# Tuning a minibinder against a Methylobacterium DUF3828 protein

The target is a DUF3828 domain-containing protein from Methylobacterium: MKKTILALSLLGYGLAPALAADPGPEATVKKLYAEPHPNHSSVYSKRLQGLFDADAKQANGATGNLDFDYRLNGEPLKPDTVKNLTFKEATEGKDQAKVTVERKGGNGANVIVYDLVREDGGWRVSDAHAIGDRKWQLSTILKGESR

The starting design is a minibinder of 90 residues: MSRRERRRERRRAREQLYREIMEAMRSGKPYRTFAIYLERDGEYAYFWYSRDPRDGRIEIIFYYGGRWYDIESDEDTLDDAIDRILDILD

Folding the sequences together gives this model.
């Protein structure tokens, strides 16, 4: 039996399942919430990461145009808080998706919607916006425009 | 690093913290994040600031050395809170 090669199942050795190398939209956003802070992630599209990088460059060591952690609308991503989030995926075609993030039992006042596109063979976060009591768009903030 | 260099680094870190927290308070925003350059580490430390509009209580949260820290303060105890943060970063 050729265990090492034939172990290309979801639990496959070294050849981690293709699903792990190509996570869906929901898994992509969940990975973003595992980052220590929001300024850099492999799950950002090149364009969105570029906006973060440009904001950091113009800020030159100071606080940039994005001056809060957008992933919880300013609240820190403590493990207990992250465990209480819901992630709802909506397909918008073969190359576009949305993932809506809010707290379990929330009243709709603080909801973040992620836009995702396919890029380089995987799903990438291309933008985000808040709905409810506070409204903003991530790309607009990063560019130094009105929220 | 010498004691004198460490004291100067701590002073510069304190100045950065004080400036960022005061700017957050002056903004009137309930939430802000900011970064402090840590010369000894050669990298930035990131902070979450929040302020309760009902009573003005301030909360500074950060991740450092593999742990989360939560420092509570108000305008009157800010210097003590900054010292606590600096002790953790030291």
């Amino acid at each position: 039996m050729k265990k090492t090669i034939l172990a290309l199942s979801l639990l496959g050795y070294g050849l981690a399942p293709a699903l792990a190398a190509d996570p869906g939209p929901e898994a992509t956003v969940k990975k973003l919430y595992a980052e220590p802070h929001p300024n850099h992630s492999s799950v950002y599209s090149k364009r969105l990461q570029g906006l973060f990088d440009a904001d950091a460059k113009q800020a030159n060591g100071a606080t940039g145009n994005l001056d809060f952690d957008y992933r919880l609308n300013g609240e820190p991503l403590k493990p207990d808080t992250v465990k209480n989030l819901t992630f709802k995926e909506a397909t918008e075609g073969k190359d576009q998706a949305k993932v809506t993030v809010e707290r379990k039992g929330g009243n709709g006042a603080n909801v973040i919607v992620y836009d995702l596109v396919r890029e380089d063979g995987g799903w990438r976060v291309s933008d985000a916006h808040a709905i409810g009591d506070r409204k903003w768009q991530l790309s607009t903030i990063l560019k130094g425009e009105s929220r | 690093m010498s004691r004198r260099e460490r004291r100067r680094e701590r002073r510069r870190a304190r100045e950065q913290l004080y400036r960022e927290i005061m700017e957050a308070m002056r903004s009137g925003k309930p939430y802000r994040t900011f970064a402090i350059y840590l010369e000894r580490d050669g990298e930035y430390a990131y902070f979450w600031y929040s302020r309760d509009p009902r009573d003005g209580r301030i909360e500074i949260i950060f991740y450092y050395g593999g742990r989360w820290y939560d420092i509570e303060s108000d305008e009157d105890t800010l210097d003590d809170a900054i010292d606590r943060i600096l002790d953790i970063l030291d």

The site consists mostly of target loops: one around His37, an acidic stretch holding Asp67 and Asp69, and a run through Pro76, Leu77 and Lys78. The binder meets them with four strands and part of its first helix, and its strand 1 pairs with the backbone of target Asp67.

All structures and outcomes here are computed, not measured. Each trial makes one or more substitutions in the working design, meaning the best binder so far, and is compared with it.

## The binder's sheet and its surroundings

What does p.Tyr44Ala/p.Ile61Val do in strands 2 and 3?

It gives a predicted gain, and both substitutions enter the working design. Binder Tyr44 rests against target Gly61, whereas alanine makes no lasting contact. Binder Val61, a carbon smaller than isoleucine, still lies against target Pro76 and Lys78. The contacts do not explain the gain, and neither substitution can be credited alone.

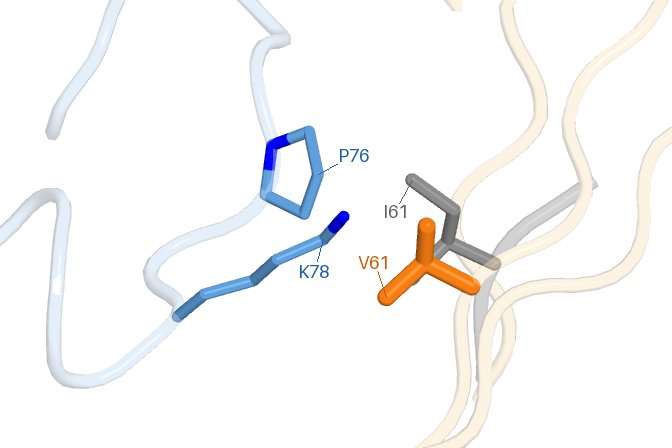
The p.Ile61Val substitution, with the old side chain in gray, the new one in orange, and target Pro76 and Lys78 in blue. These views use one predicted model apiece and draw its polar contacts as dashes; the discussion ignores those that don't recur across predictions.

How does p.Val61Ile/p.Tyr63Leu/p.Trp68Ile fare in strands 3 and 4?

Predicted binding is greatly reduced. In the working design, binder Val61 meets target Pro76 and Lys78, binder Tyr63 meets target Pro36, and binder Trp68 covers target Leu77 through Pro79. The variant cannot be placed reliably on the target. The starting binder accommodates Ile61, so the lost aromatic rings are the likelier cause; their flat faces generally suit proline.

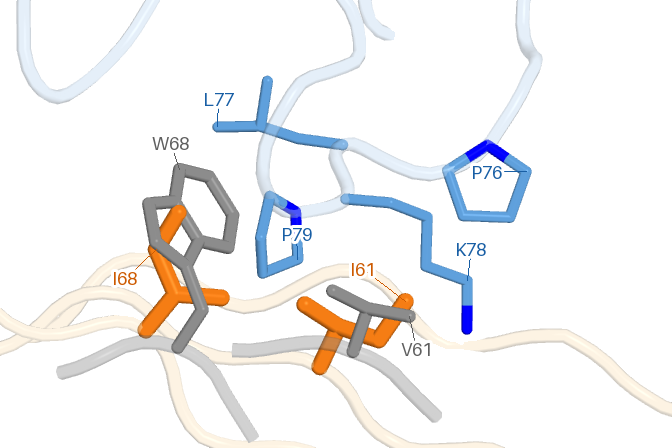
The p.Trp68Ile and p.Val61Ile substitutions beside target Pro76, Leu77, Lys78 and Pro79.

What follows from p.Lys29Trp/p.Arg32Tyr/p.Glu59Ile?

A large predicted loss follows. Binder Lys29, in a loop, and Arg32, on strand 1, form salt bridges with target Asp67, while binder Glu59 on strand 3 pairs with target Lys78. The replacements are all uncharged, and no dependable binding arrangement emerges. Matching the target's charges probably matters, though the share of each position is unknown.

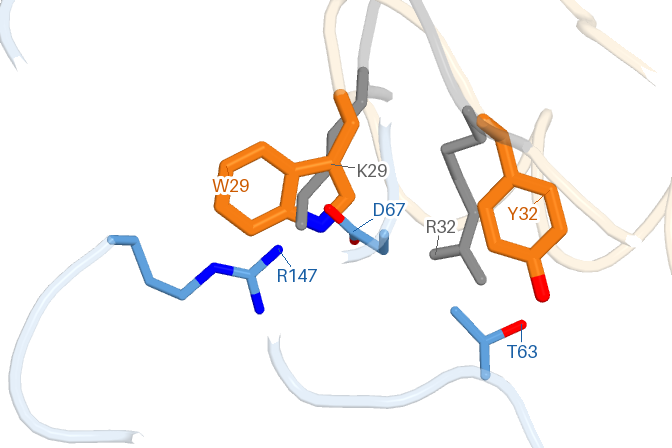
The p.Lys29Trp and p.Arg32Tyr substitutions, overlaid on the earlier design's pose, near target Thr63, Asp67 and Arg147.

What is the effect of p.Asp79Glu in helix 2?

Predicted binding is essentially unchanged, and the working design keeps aspartate. The side chain grows by one carbon with the same charge, and neither version stays in touch with the target.

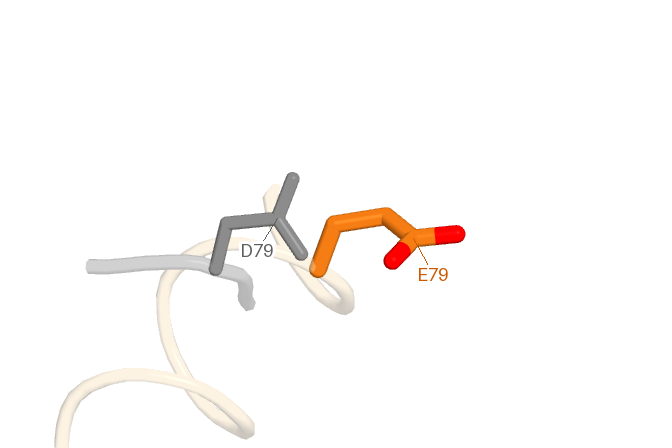
The p.Asp79Glu substitution, with no target residue near enough to draw.

## Strand 1 and its neighbors

How does strand 1 respond to p.Tyr31Leu/p.Phe34Tyr?

The pair is expected to hurt. Binder Tyr31 lies over target Gly74 and Glu75, and binder Phe34 only grazes target Thr63; after the change, the binder's placement is uncertain. Leucine may cover the backbone exposed at a glycine less well than a ring does, but the added hydroxyl at binder position 34 could also be responsible.

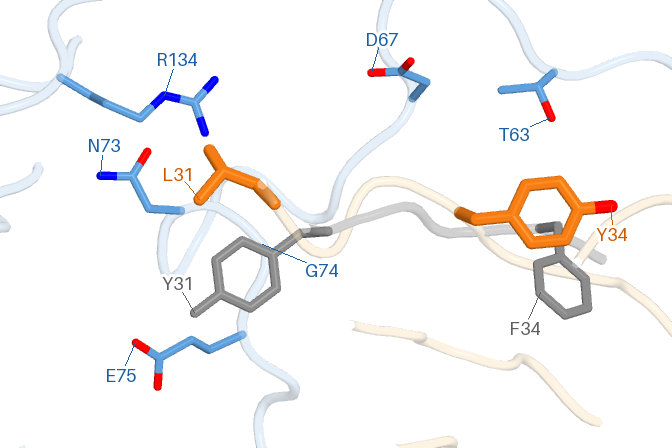
The p.Tyr31Leu/p.Phe34Tyr variant, overlaid on the earlier design's pose, with target residues including Thr63, Gly74 and Glu75.

What happens with p.Thr33Ser/p.Trp48Pro?

It is predicted to destabilize the complex. Binder Thr33 makes the backbone hydrogen bond to target Asp67 and nestles against target Phe68 and Asp69. Binder Trp48, on strand 2, hydrogen-bonds to target Asp69 and leans on target Pro76. The variant yields no trustworthy model of the complex. Proline is a plausible culprit, since it removes the indole and fits poorly in strands, but it is not tested alone.

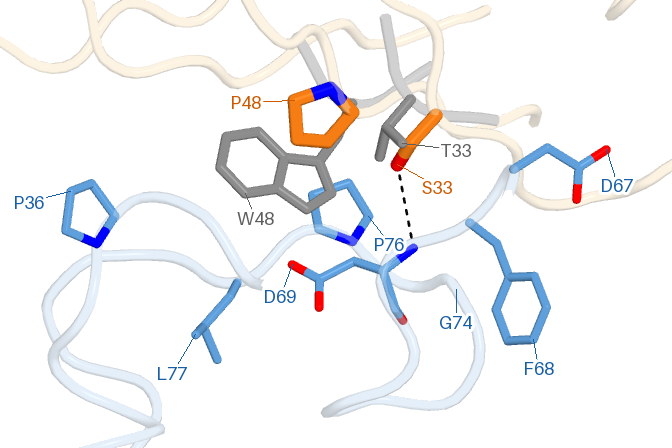
The p.Thr33Ser/p.Trp48Pro pair among target residues including Asp67, Phe68, Asp69 and Pro76.

What does p.Gln16Arg bring to helix 1?

Predicted binding stays about level, so the substitution is not adopted in this trial. Binder Gln16 has no regular partner, while the longer arginine hydrogen-bonds to the backbone of target Gly61. Binder Thr33 also gains a hydrogen bond to the backbone of target Asp69. Such bonds may do little more than replace those made with water.

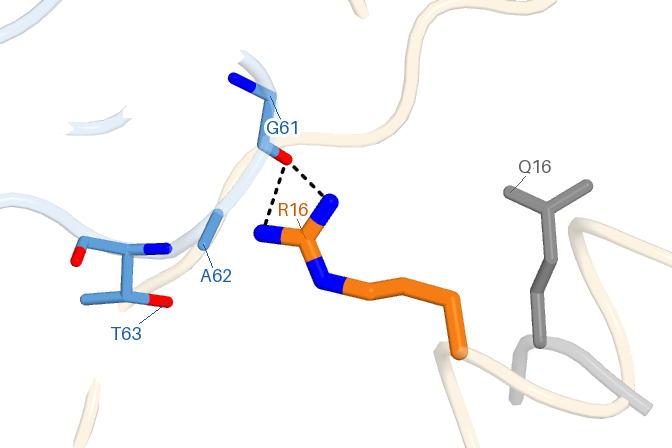
The p.Gln16Arg substitution next to target Gly61, Ala62 and Thr63.

How does p.Gln16Arg/p.Thr33Ala/p.Ala35Ile compare?

It brings a large predicted gain, and all three substitutions join the working design. Binder Arg16 bonds to the backbone of target Gly61 and touches target Ala62. Binder Ala33 preserves the backbone pairing with target Asp67 and the fit against target Phe68 and Asp69. Further along strand 1, binder Ile35 reaches target His37, which alanine does not engage.

Binder Arg32 also settles against target Thr63, and binder Tyr46 against target Asp69. Because p.Gln16Arg alone changes little, the strand 1 substitutions probably contribute, perhaps by seating the sheet more snugly. They cannot be separated from each other or from cooperation with the arginine.

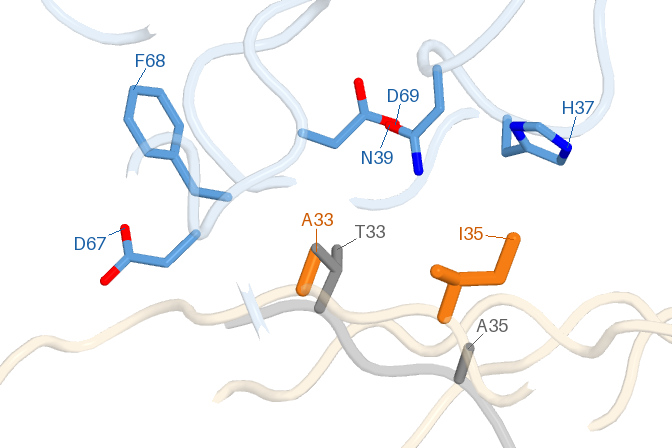
The p.Thr33Ala and p.Ala35Ile substitutions facing target His37, Asn39, Asp67, Phe68 and Asp69.

What comes of p.Arg32Asn/p.Trp48Tyr?

This pair is expected to hurt considerably. Binder Arg32 touches target Thr63 and forms a salt bridge with target Asp67, while binder Trp48 engages target Asp69 and Pro76. With both replaced, the binder finds no convincing position. Short, neutral asparagine cannot supply the salt bridge, which may account for the loss, although the altered ring could contribute.

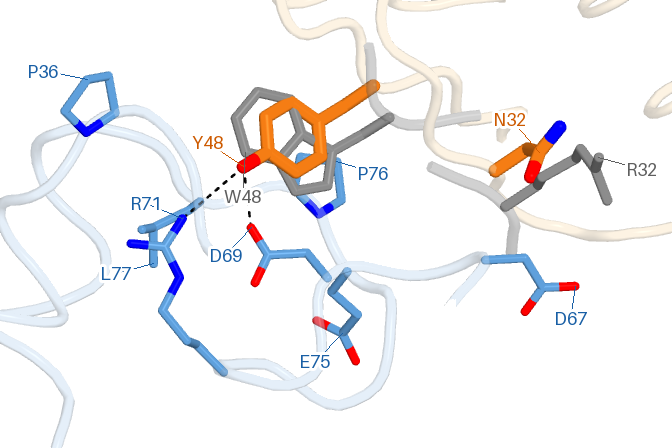
The p.Arg32Asn/p.Trp48Tyr pair with target residues including Asp67, Asp69 and Pro76.

## Around target His37 and Asp67

What does p.Glu20Gln/p.Tyr46Trp do in helix 1 and strand 2?

Predicted binding falls sharply. Binder Glu20 hydrogen-bonds to target Thr63, which glutamine merely brushes. Binder Tyr46 sits against target His37, Pro38 and Asp69; tryptophan keeps the histidine and proline but trades the aspartate for packing and a hydrogen bond with target Asn39.

The binder also shifts, parting its Arg32 from target Thr63, its Ala33 from target Asp69 and its Ile35 from target His37. The larger ring may push the sheet out of place, though the lost helix bond could also matter.

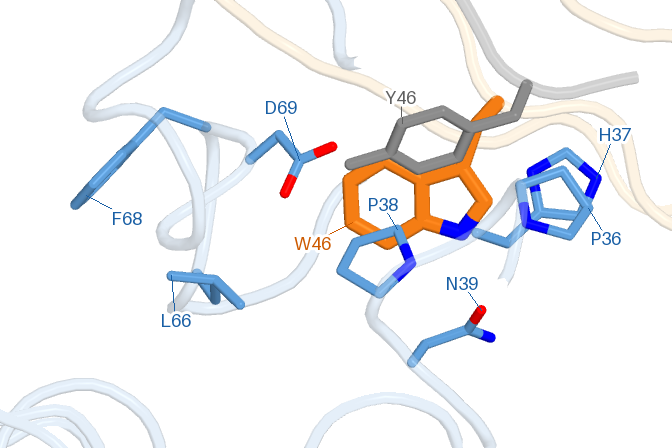
The p.Tyr46Trp substitution amid target residues including His37, Pro38, Asn39 and Asp69.

How does the loop substitution p.Lys29Arg fare?

It makes no appreciable predicted difference, and lysine stays. Either side chain forms the salt bridge with target Asp67. The new arginine also lies near the like charge of target Arg147, and binder Arg32 loses touch with target Thr63, without an evident net cost.

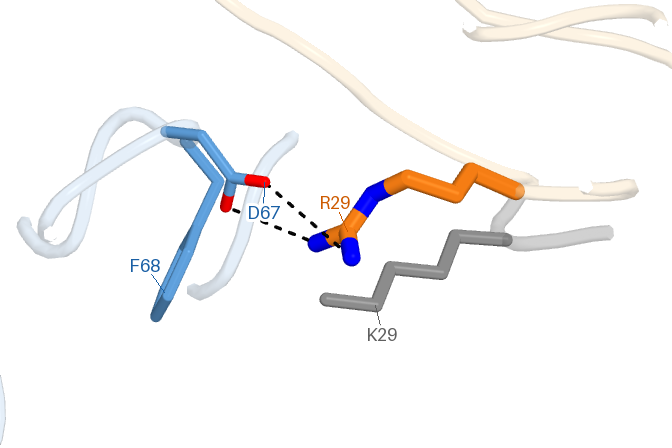
The p.Lys29Arg substitution beside target Asp67 and Phe68.

What is the result of p.Arg16Gln/p.Ala33Glu/p.Ile35Ala?

It is predicted to destabilize the complex severely. Beforehand, binder Arg16 bonds to target Gly61, binder Ala33 fits along target Asp67 through Asp69, and binder Ile35 meets target His37. Afterward, no reliable placement is found. Binder positions 16 and 35 simply return to residues that allow docking in earlier designs, so suspicion falls on binder Glu33, which would bring bulk and negative charge to the target's aspartates.

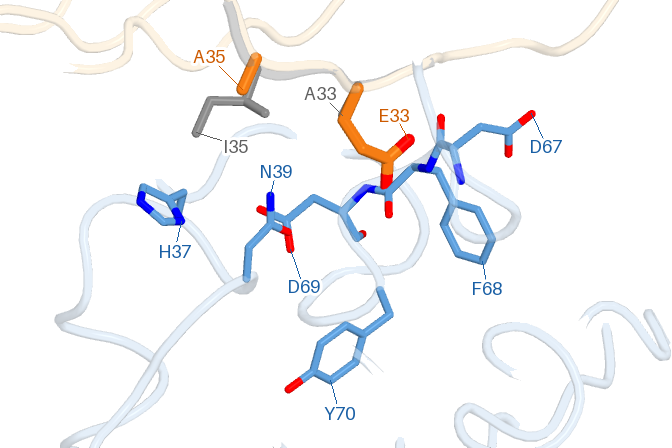
The p.Ala33Glu and p.Ile35Ala substitutions, overlaid on the earlier design's pose, near target residues including His37, Asp67 and Asp69.

What happens when strand 2 carries p.Tyr46Lys?

The predicted loss is large, and here it belongs to a single substitution. Binder Tyr46 spans target His37, Pro38 and Asp69, whereas lysine retains only the histidine and forms no salt bridge with the aspartate. A thin, flexible chain apparently cannot replace a ring that links these target loops.

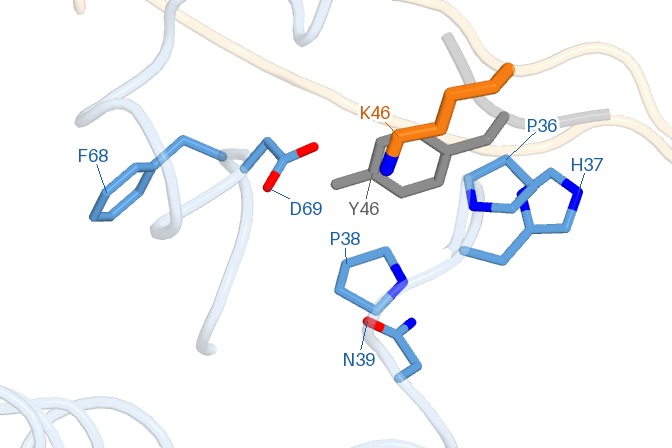
The p.Tyr46Lys substitution with target residues including His37, Pro38 and Asp69.

## Along target Asp67 to Pro79

What does p.Trp68Tyr do on strand 4?

Predicted binding is improved, and tyrosine enters the working design. Both rings lie against target Leu77, Lys78 and Pro79, but binder Tyr68 adds a hydrogen bond to the backbone of target Leu77. The gain plausibly comes from adding a polar anchor while preserving the aromatic packing.

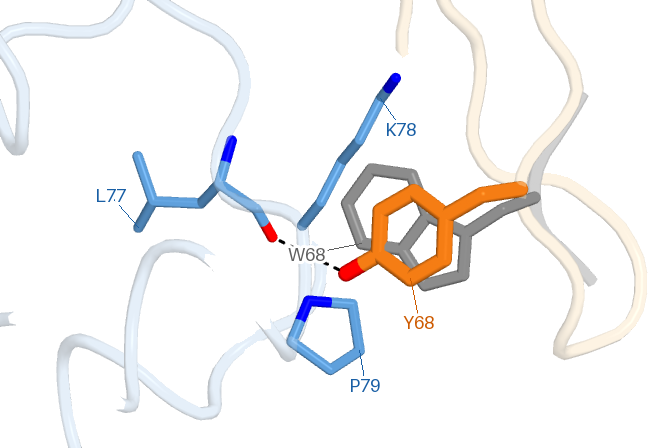
The p.Trp68Tyr substitution against target Leu77, Lys78 and Pro79.

How does p.Tyr31Arg/p.Trp48Tyr turn out?

It is expected to hurt. Binder Arg31 keeps the tyrosine's contact with target Gly74 but not with target Glu75. Binder Tyr48 retains the tryptophan's interactions with target Asp69 and Pro76, adding contact with target Glu75 and a hydrogen bond to the backbone of target Leu77. Meanwhile, binder Ala33 slips away from target Asp69. The losses along strand 1 may outweigh the additions, but neither substitution is isolated.

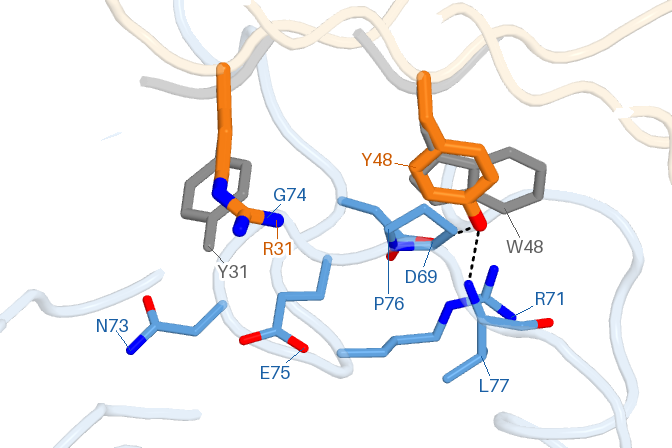
The p.Tyr31Arg/p.Trp48Tyr pair near target residues including Asp69, Gly74, Glu75 and Leu77.

What follows from p.Arg16Gln/p.Ala33Met?

Predicted binding is much reduced. Binder Gln16 gives up the bond to target Gly61. Binder Met33 keeps the alanine's contacts and extends to target Pro38, and binder Trp48 picks up target Pro36. However, binder Tyr46 loses target Pro38 and Asp69, and binder Val61 loses target Lys78. Since p.Gln16Arg alone has little effect in an earlier design, the likelier explanation is that methionine crowds the tyrosine out.

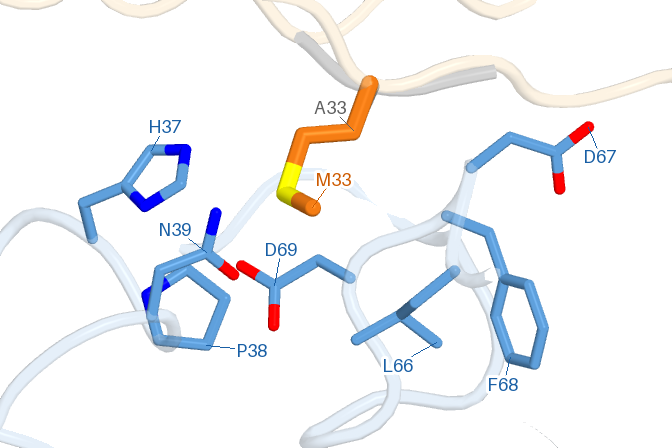
The p.Ala33Met substitution among target residues including Pro38, Asp67, Phe68 and Asp69.

What is the effect of p.Glu20Arg/p.Phe34Tyr/p.Tyr68Phe?

The combination carries a large predicted loss. In the working design, binder Glu20 hydrogen-bonds to target Thr63, binder Phe34 skims that same residue, and binder Tyr68 bonds to the backbone of target Leu77. The variant's position is too uncertain to read contacts from. Charge reversal at binder position 20, the extra hydroxyl at 34 and the missing hydroxyl at 68 are all possible causes.

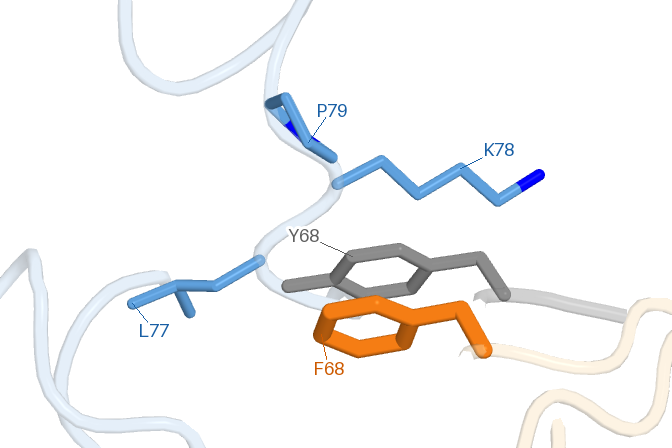
The p.Tyr68Phe substitution beside target Leu77, Lys78 and Pro79.

## The interface as a whole

Which design comes out best?

It is the one carrying p.Gln16Arg/p.Thr33Ala/p.Ala35Ile/p.Tyr44Ala/p.Ile61Val/p.Trp68Tyr. Its predicted binding is greatly improved over the start, and its interface is modelled with confidence.

Its sequence is: MSRRERRRERRRARERLYREIMEAMRSGKPYRAFIIYLERDGEAAYFWYSRDPRDGRIEIVFYYGGRYYDIESDEDTLDDAIDRILDILD

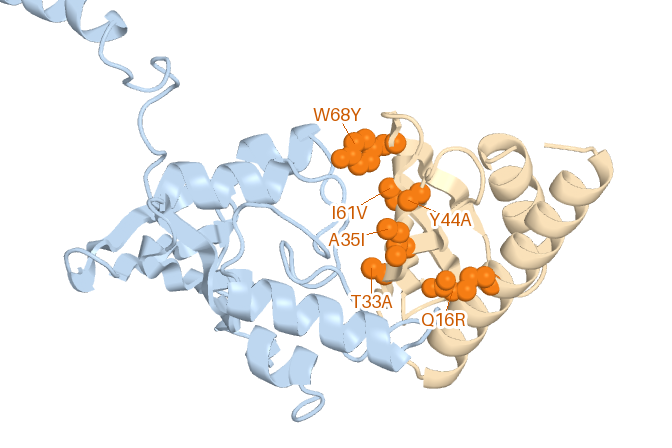
The whole final complex, with the target pale blue, the binder pale orange, and side chains that differ from the start as orange spheres.

What does this target want from a binder?

The predictions favor a strand paired with the backbone of target Asp67, with a small side chain at binder position 33 and, in the same design, isoleucine at 35 reaching target His37. Around that strand they favor aromatic rings: binder Tyr46 across target His37, Pro38 and Asp69, and binder Tyr68 packing and hydrogen-bonding at target Leu77. Single substitutions support both tyrosines. The evidence for binder Tyr31, Trp48 and Tyr63, which cover target glycine and proline residues, comes only from combined changes.

The favored designs also match charges, setting binder Lys29 and Arg32 against target Asp67 and binder Asp70 against target Lys78, while binder Arg16 and Glu20 hydrogen-bond to target Gly61 and Thr63, respectively.

The predictions argue against long or acidic side chains at binder position 33, lysine and probably tryptophan at 46, and stripping away the rings or salt bridges. A new hydrogen bond is not enough by itself, and it appears most useful when the neighboring packing stays intact.